# Nanobody edits on a helical face of a DUF2285 protein

The surface this nanobody covers is mostly helical, with hydrophobic side chains bordered by charged ones. It belongs to a DUF2285 domain-containing protein from Sphingomonadaceae, and the sequence shown may be just one domain of that protein.

Target sequence: MRTKLLHQAPTGSVVSYDRSHLSLYAALLDAEKAGLDWTDAARTLMGINPAAVGAEECWTSHLERARWIVRDGLGNAILAFGQRE

Starting nanobody: QVQLQESGGGLVEAGGSLRLSCLGSGLTWSFIVEGWFRQAPGKEREFVASILVATGSTNYADSVKGRFTISRDNAKNTVYLQMSSLKPEDTAVYYCAGILRGSPGVWGQGTQVTVSS

This is the structural model for those sequences.
Amino acid sequence: MRTKLLHQAPTGSVVSYDRSHLSLYAALLDAEKAGLDWTDAARTLMGINPAAVGAEECWTSHLERARWIVRDGLGNAILAFGQRE
Amino acid sequence: QVQLQESGGGLVEAGGSLRLSCLGSGLTWSFIVEGWFRQAPGKEREFVASILVATGSTNYADSVKGRFTISRDNAKNTVYLQMSSLKPEDTAVYYCAGILRGSPGVWGQGTQVTVSS
Repeated sequence: MRTKLLHQAPTGSVVSYDRSHLSLYAALLDAEKAGLDWTDAARTLMGINPAAVGAEECWTSHLERARWIVRDGLGNAILAFGQRE
Repeated sequence: QVQLQESGGGLVEAGGSLRLSCLGSGLTWSFIVEGWFRQAPGKEREFVASILVATGSTNYADSVKGRFTISRDNAKNTVYLQMSSLKPEDTAVYYCAGILRGSPGVWGQGTQVTVSS
């Protein structure tokens, strides 16, 4: 199921939103490594208008969430995705 | 259906090196990220290292930076953890783990690494 993109990504323990957006998180990390400008990445990967109010915060929060999930949050994500809480 | 199997653990002297392997079987080519965790007796399982499968980008816990290297051989569907300059505090059961696109995450069974002083 494709879920609605939140204005800000979740914080704290992994939730169902994270499971639904894992491919997006991977794409954001790939864009960061490639040096892609955030406005282009936001438009193409997230489908948001980078000129819209809150667009940069939306981008930043999701990138920060993605970074956490592949580092300190990876164990939490693996546990959460292996269980259907 | 997807399984991870660790190998390469053992007893090693402080300052020594050891390479852990994590072989994936089943439909493993959909991994987004794979990584290593460890758990010492009486402690919580902690993150050690991870690698993004598509780009090879790596992440490390501060406690192992400069000493451990994670890598992946896509042809063999195997992730490695090269450990150098080992310390007694690296003693733990090491677990391989990964997240797949659209699937539950998976854990391996663990391999014991013991570093003697």

Residues are numbered sequentially along each chain, not by an antibody scheme. Every structure here is computed, and each effect on binding is estimated from those models rather than measured. Each variant is built on the running best, initially the starting nanobody, and compared with it.

## 1. What does L52I do in CDR2?

L52I leaves predicted binding about the same. The original leucine rests against the target's L29 and V70. Isoleucine is equally hydrophobic but branches closer to the backbone. The variant has no reliable pose, so its contacts are unknown, and the starting design remains the running best.

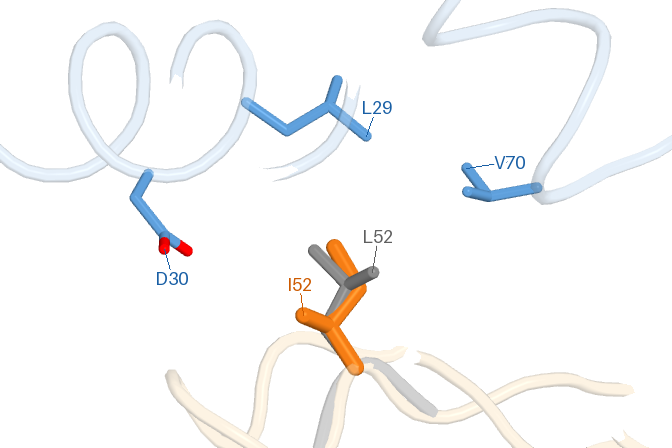
L52I near target L29, D30 and V70, with the variant laid onto the earlier design's pose, the old side chain gray, the new one orange and target residues blue. Here and below, any dashes link polar atoms that lie close in one sampled model; only those that persist from model to model count as bonds in the text.

## 2. What happens when L100 in CDR3 is shortened?

With L100V, predicted affinity holds roughly steady. The leucine only grazes the target's L22, so there may be little to lose by trimming it. The model cannot place the variant with confidence, and the edit is dropped.

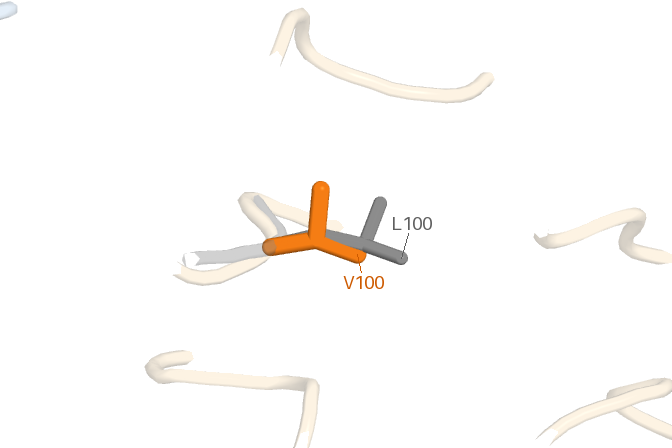
L100V, with no target residue close enough to be drawn.

## 3. How does an aromatic ring fare at CDR3 position 103?

S103Y makes no clear difference in silico. The serine has no consistent contact with the target, and the variant's pose is too uncertain to show whether tyrosine finds one. Serine stays.

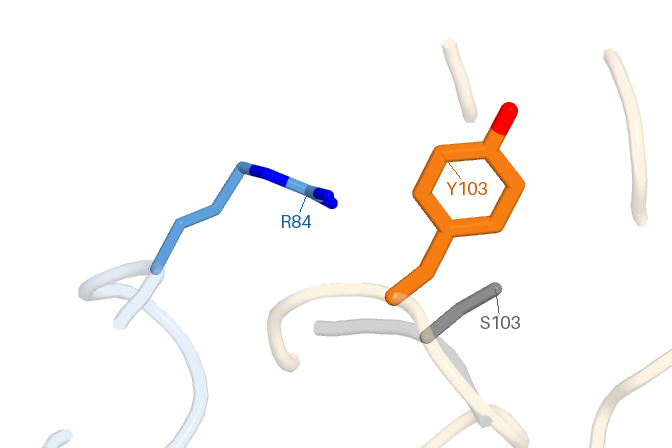
S103Y with target R84.

## 4. What comes of replacing the proline in CDR3?

P104V is predicted to boost binding. Proline only brushes the target's F81, whereas valine lies against Q83. The binder's neighbouring S103 also now contacts the target's R19, with hydrogen bonds involving the backbone of each. Removing proline's ring plausibly lets the loop settle onto the target. This variant becomes the running best.

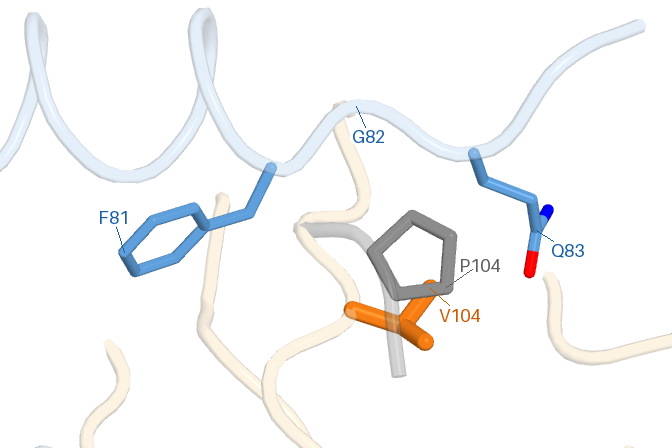
P104V with target F81, G82 and Q83.

## 5. How does an amide compare with a hydroxyl at CDR2 position 57?

The S57N variant outperforms the running best in silico. Serine hydrogen-bonds to the target's K33. Asparagine instead leans against that lysine and hydrogen-bonds to the backbone of the target's L29. The longer neutral side chain may fit this polar edge more closely. S57N is carried forward alongside P104V.

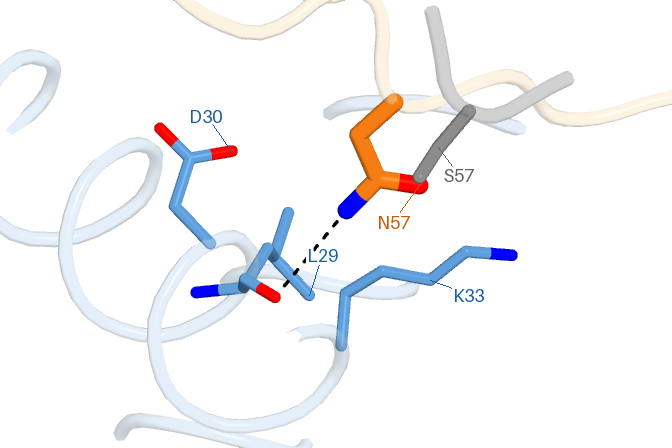
S57N with target L29, D30 and K33.

## 6. What does L52I do in this background?

Now L52I is predicted to bind much more weakly, and it is discarded. Both leucine and isoleucine touch the target's L29, so the contacts do not explain the drop. One possibility is that branching near the backbone fits the current interface poorly, a cost that the uncertain pose of variant 1 could have hidden.

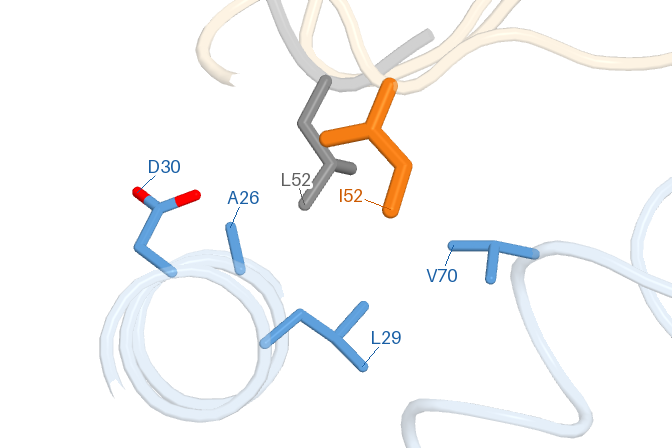
L52I with target A26, L29, D30 and V70.

## 7. What follows from pairing N57T with A97F?

Together, N57T in CDR2 and A97F in CDR3 are expected to hurt badly. Beforehand, N57 engages the target's K33 and the backbone of L29, while the binder's small A97 sits against the target's I78. No trustworthy pose emerges afterwards. Threonine may lack the reach, or phenylalanine may crowd I78, but the two effects cannot be separated. Neither edit is kept.

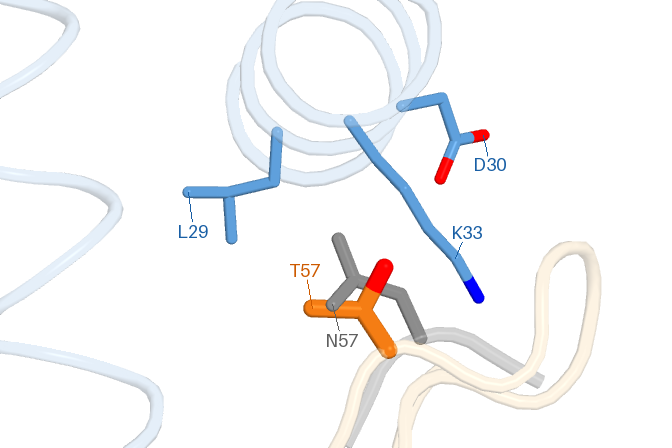
N57T with target L29, D30 and K33.

## 8. How does valine fare at position 52?

Predicted affinity falls steeply with L52V. Valine touches the target's V70 instead of L29, and the changes spread. The binder's V33 gains contact with V70, and its T55 backbone bonds to the target's K33. However, hydrogen bonds from binder V2 to target Q83 and from T55 to target D30 disappear, as does the contact of A97 with target I78.

Valine and isoleucine both branch near the backbone, which suggests that leucine's shape matters in this background. L52 stays.

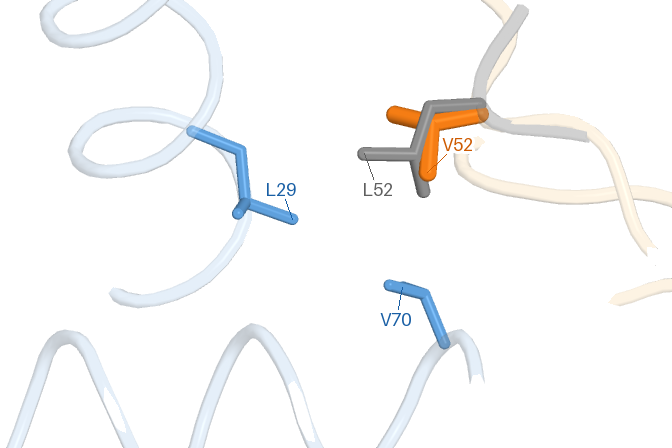
L52V with target L29 and V70, the old binder laid onto the new pose.

## 9. What does an extra carbon do at CDR1 position 33?

V33I is predicted to bind about as tightly as the running best. Valine contacts the target's L74, and isoleucine reaches V70 as well. Elsewhere, the binder's D62 forms a salt bridge with the target's R71. These additions bring no clear computed benefit, so valine is retained.

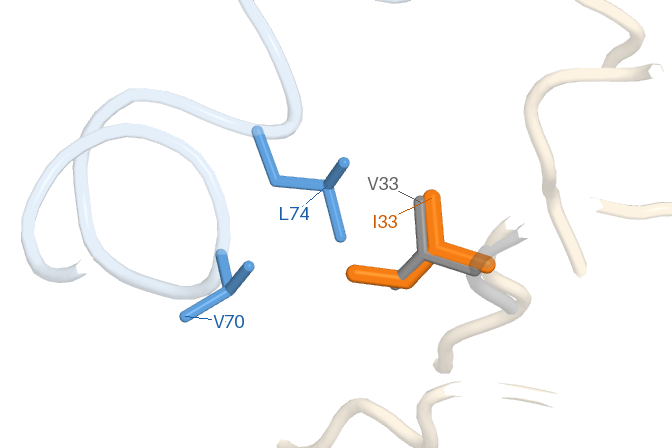
V33I with target V70 and L74.

## 10. What is the effect of a charge at CDR1 position 32?

I32D is predicted to diminish binding sharply. In the running best, isoleucine lies against the target's L22, while aspartate makes no lasting contact. The edit probably costs a hydrophobic contact and gives the charge no partner in return. It is not kept.

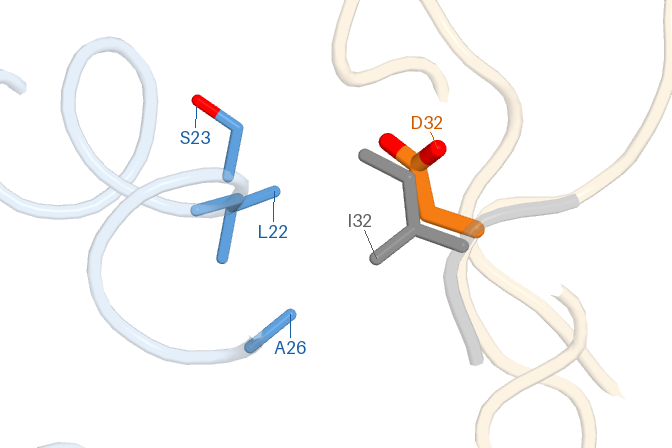
I32D with target L22, S23 and A26.

## 11. What happens when G98 in CDR3 gains a side chain?

The G98D variant underperforms by a wide margin in silico. Glycine just skims the target's I78, and the variant cannot be placed reliably. A charge beside that hydrophobic residue may be costly, or the loop may need glycine's flexibility. G98 remains.

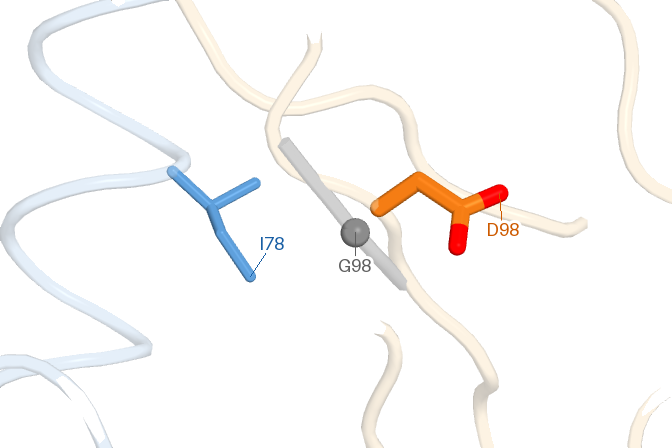
G98D near target I78, with the variant laid onto the earlier design's pose.

## 12. What do T55S and S103G do together?

With T55S in CDR2 and S103G in CDR3, predicted affinity rises. S55 keeps threonine's hydrogen bond and close contact with the target's D30. G103 keeps the hydrogen bond from its own backbone to the target's R19, but loses serine's other contacts with that residue.

The contacts do not account for the gain. Smaller residues might let the loops sit more comfortably, though neither edit can be credited alone. Both join the running best.

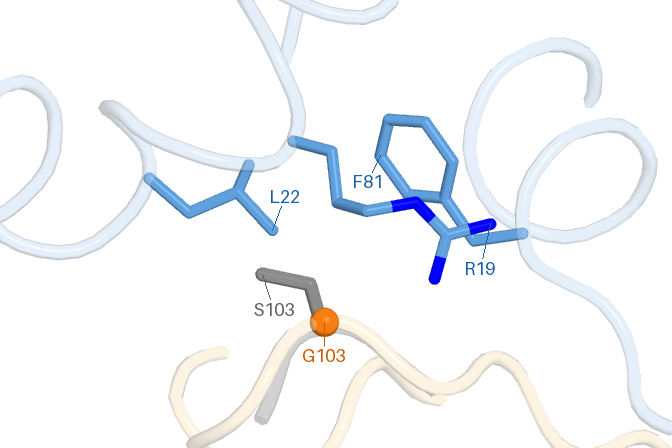
S103G with target R19, L22 and F81.

## 13. What does V33I do in the updated design?

Once more, V33I leaves predicted affinity essentially unchanged. Isoleucine again adds the target's V70 to the contact with L74, but the binder's I99 loses its own contact with L74. The gain and loss may offset each other. V33 stays.

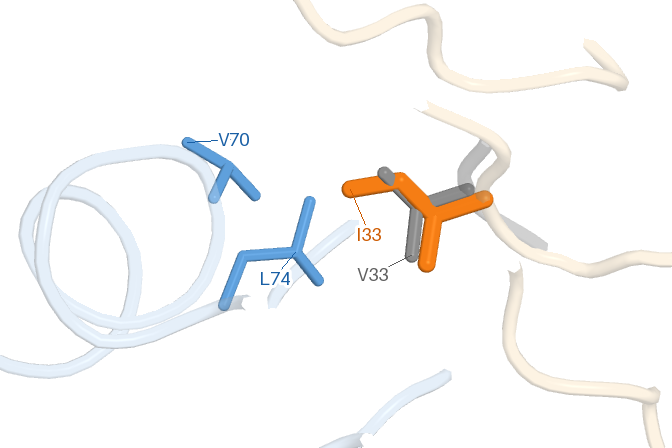
V33I with target V70 and L74.

## 14. How does a shorter hydrophobic residue fare at position 32?

I32V is expected neither to help nor to hurt. Like isoleucine, valine rests on the target's L22, which suggests that a compact hydrophobic group is enough here. The running best is unchanged.

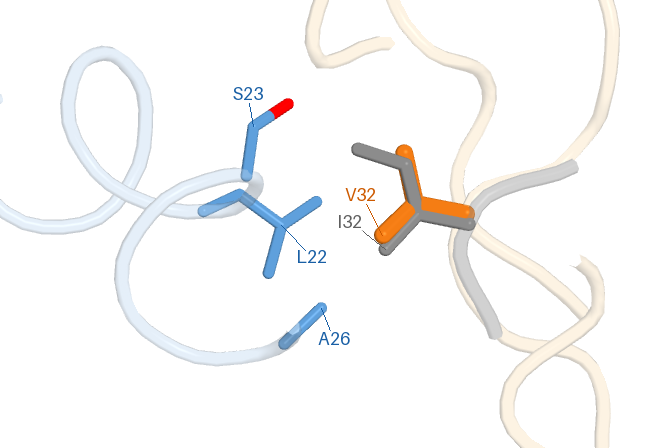
I32V with target L22, S23 and A26.

## 15. How does an acid compare with the amide at position 57?

N57D is predicted to bind more weakly. Both residues lie against the target's K33, and aspartate forms no salt bridge with it. The contacts leave the loss unexplained, although repulsion from the target's nearby D30 is a possible cause. Asparagine is kept.

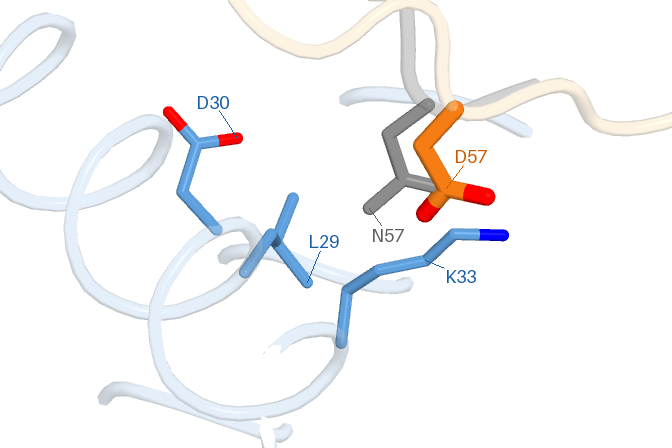
N57D with target L29, D30 and K33.

## 16. What does an aromatic ring do at position 32?

I32F underperforms in silico. Phenylalanine keeps the contact with the target's L22 and adds S23. However, the binder's I99 loses L22, and its S55 no longer sits snugly against the target's D30. The bulky ring probably disturbs the surrounding fit, and the edit is dropped.

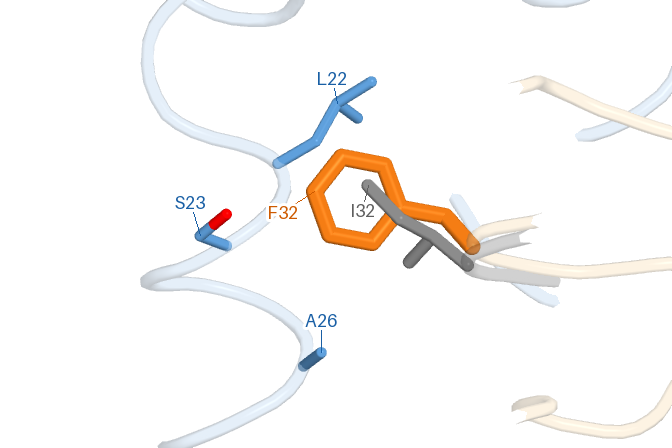
I32F with target L22, S23 and A26.

## Which design comes out ahead?

Variant 12 is the overall best, carrying T55S, S57N, S103G and P104V. It is predicted to bind much more tightly than the starting nanobody, and its interface is modelled with confidence.

Final nanobody: QVQLQESGGGLVEAGGSLRLSCLGSGLTWSFIVEGWFRQAPGKEREFVASILVASGNTNYADSVKGRFTISRDNAKNTVYLQMSSLKPEDTAVYYCAGILRGGVGVWGQGTQVTVSS

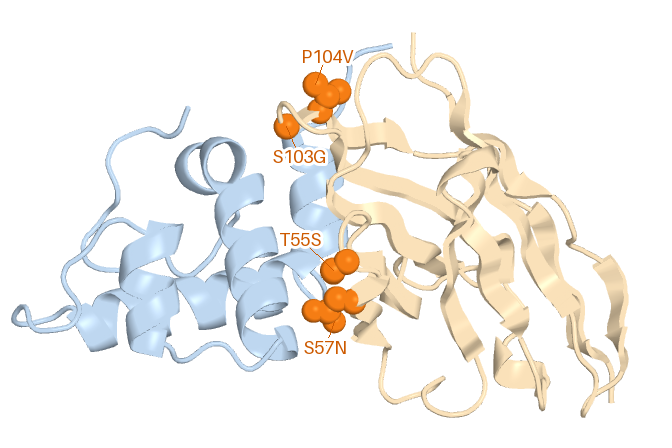
The whole final complex, with the target pale blue, the binder pale orange and the side chains that differ from the start as orange spheres.

## What does this target want from a binder?

The predictions favor hydrophobic cover for the target's L22, L74, A77, I78 and F81. The binder's I99 touches all of these, supported by V33, A97 and framework residues F37 and W107. Of those binder positions, only 33 is tested alone, and it accepts valine or isoleucine. Position 32 favors the same compact side chains against the target's L22, while position 52 favors leucine against A26 and L29.

Around the rim, the models favor neutral polar side chains and backbone hydrogen bonds. The binder's S55 bonds to the target's D30, and N57 lies against K33. Binder S50 and the backbone of Y60 bond to target V70 and R71, respectively. In CDR3, valine is preferred to proline at 104, flanked by glycines whose backbones bond to the target's R19, F81 and Q83.

The predictions argue against aspartate at binder positions 32, 57 and 98, phenylalanine at 32, and isoleucine or valine at 52 in the improved interface. They also disfavor combining N57T with A97F. An added contact is not in itself a predicted gain, so each edit is best judged by how the whole interface responds.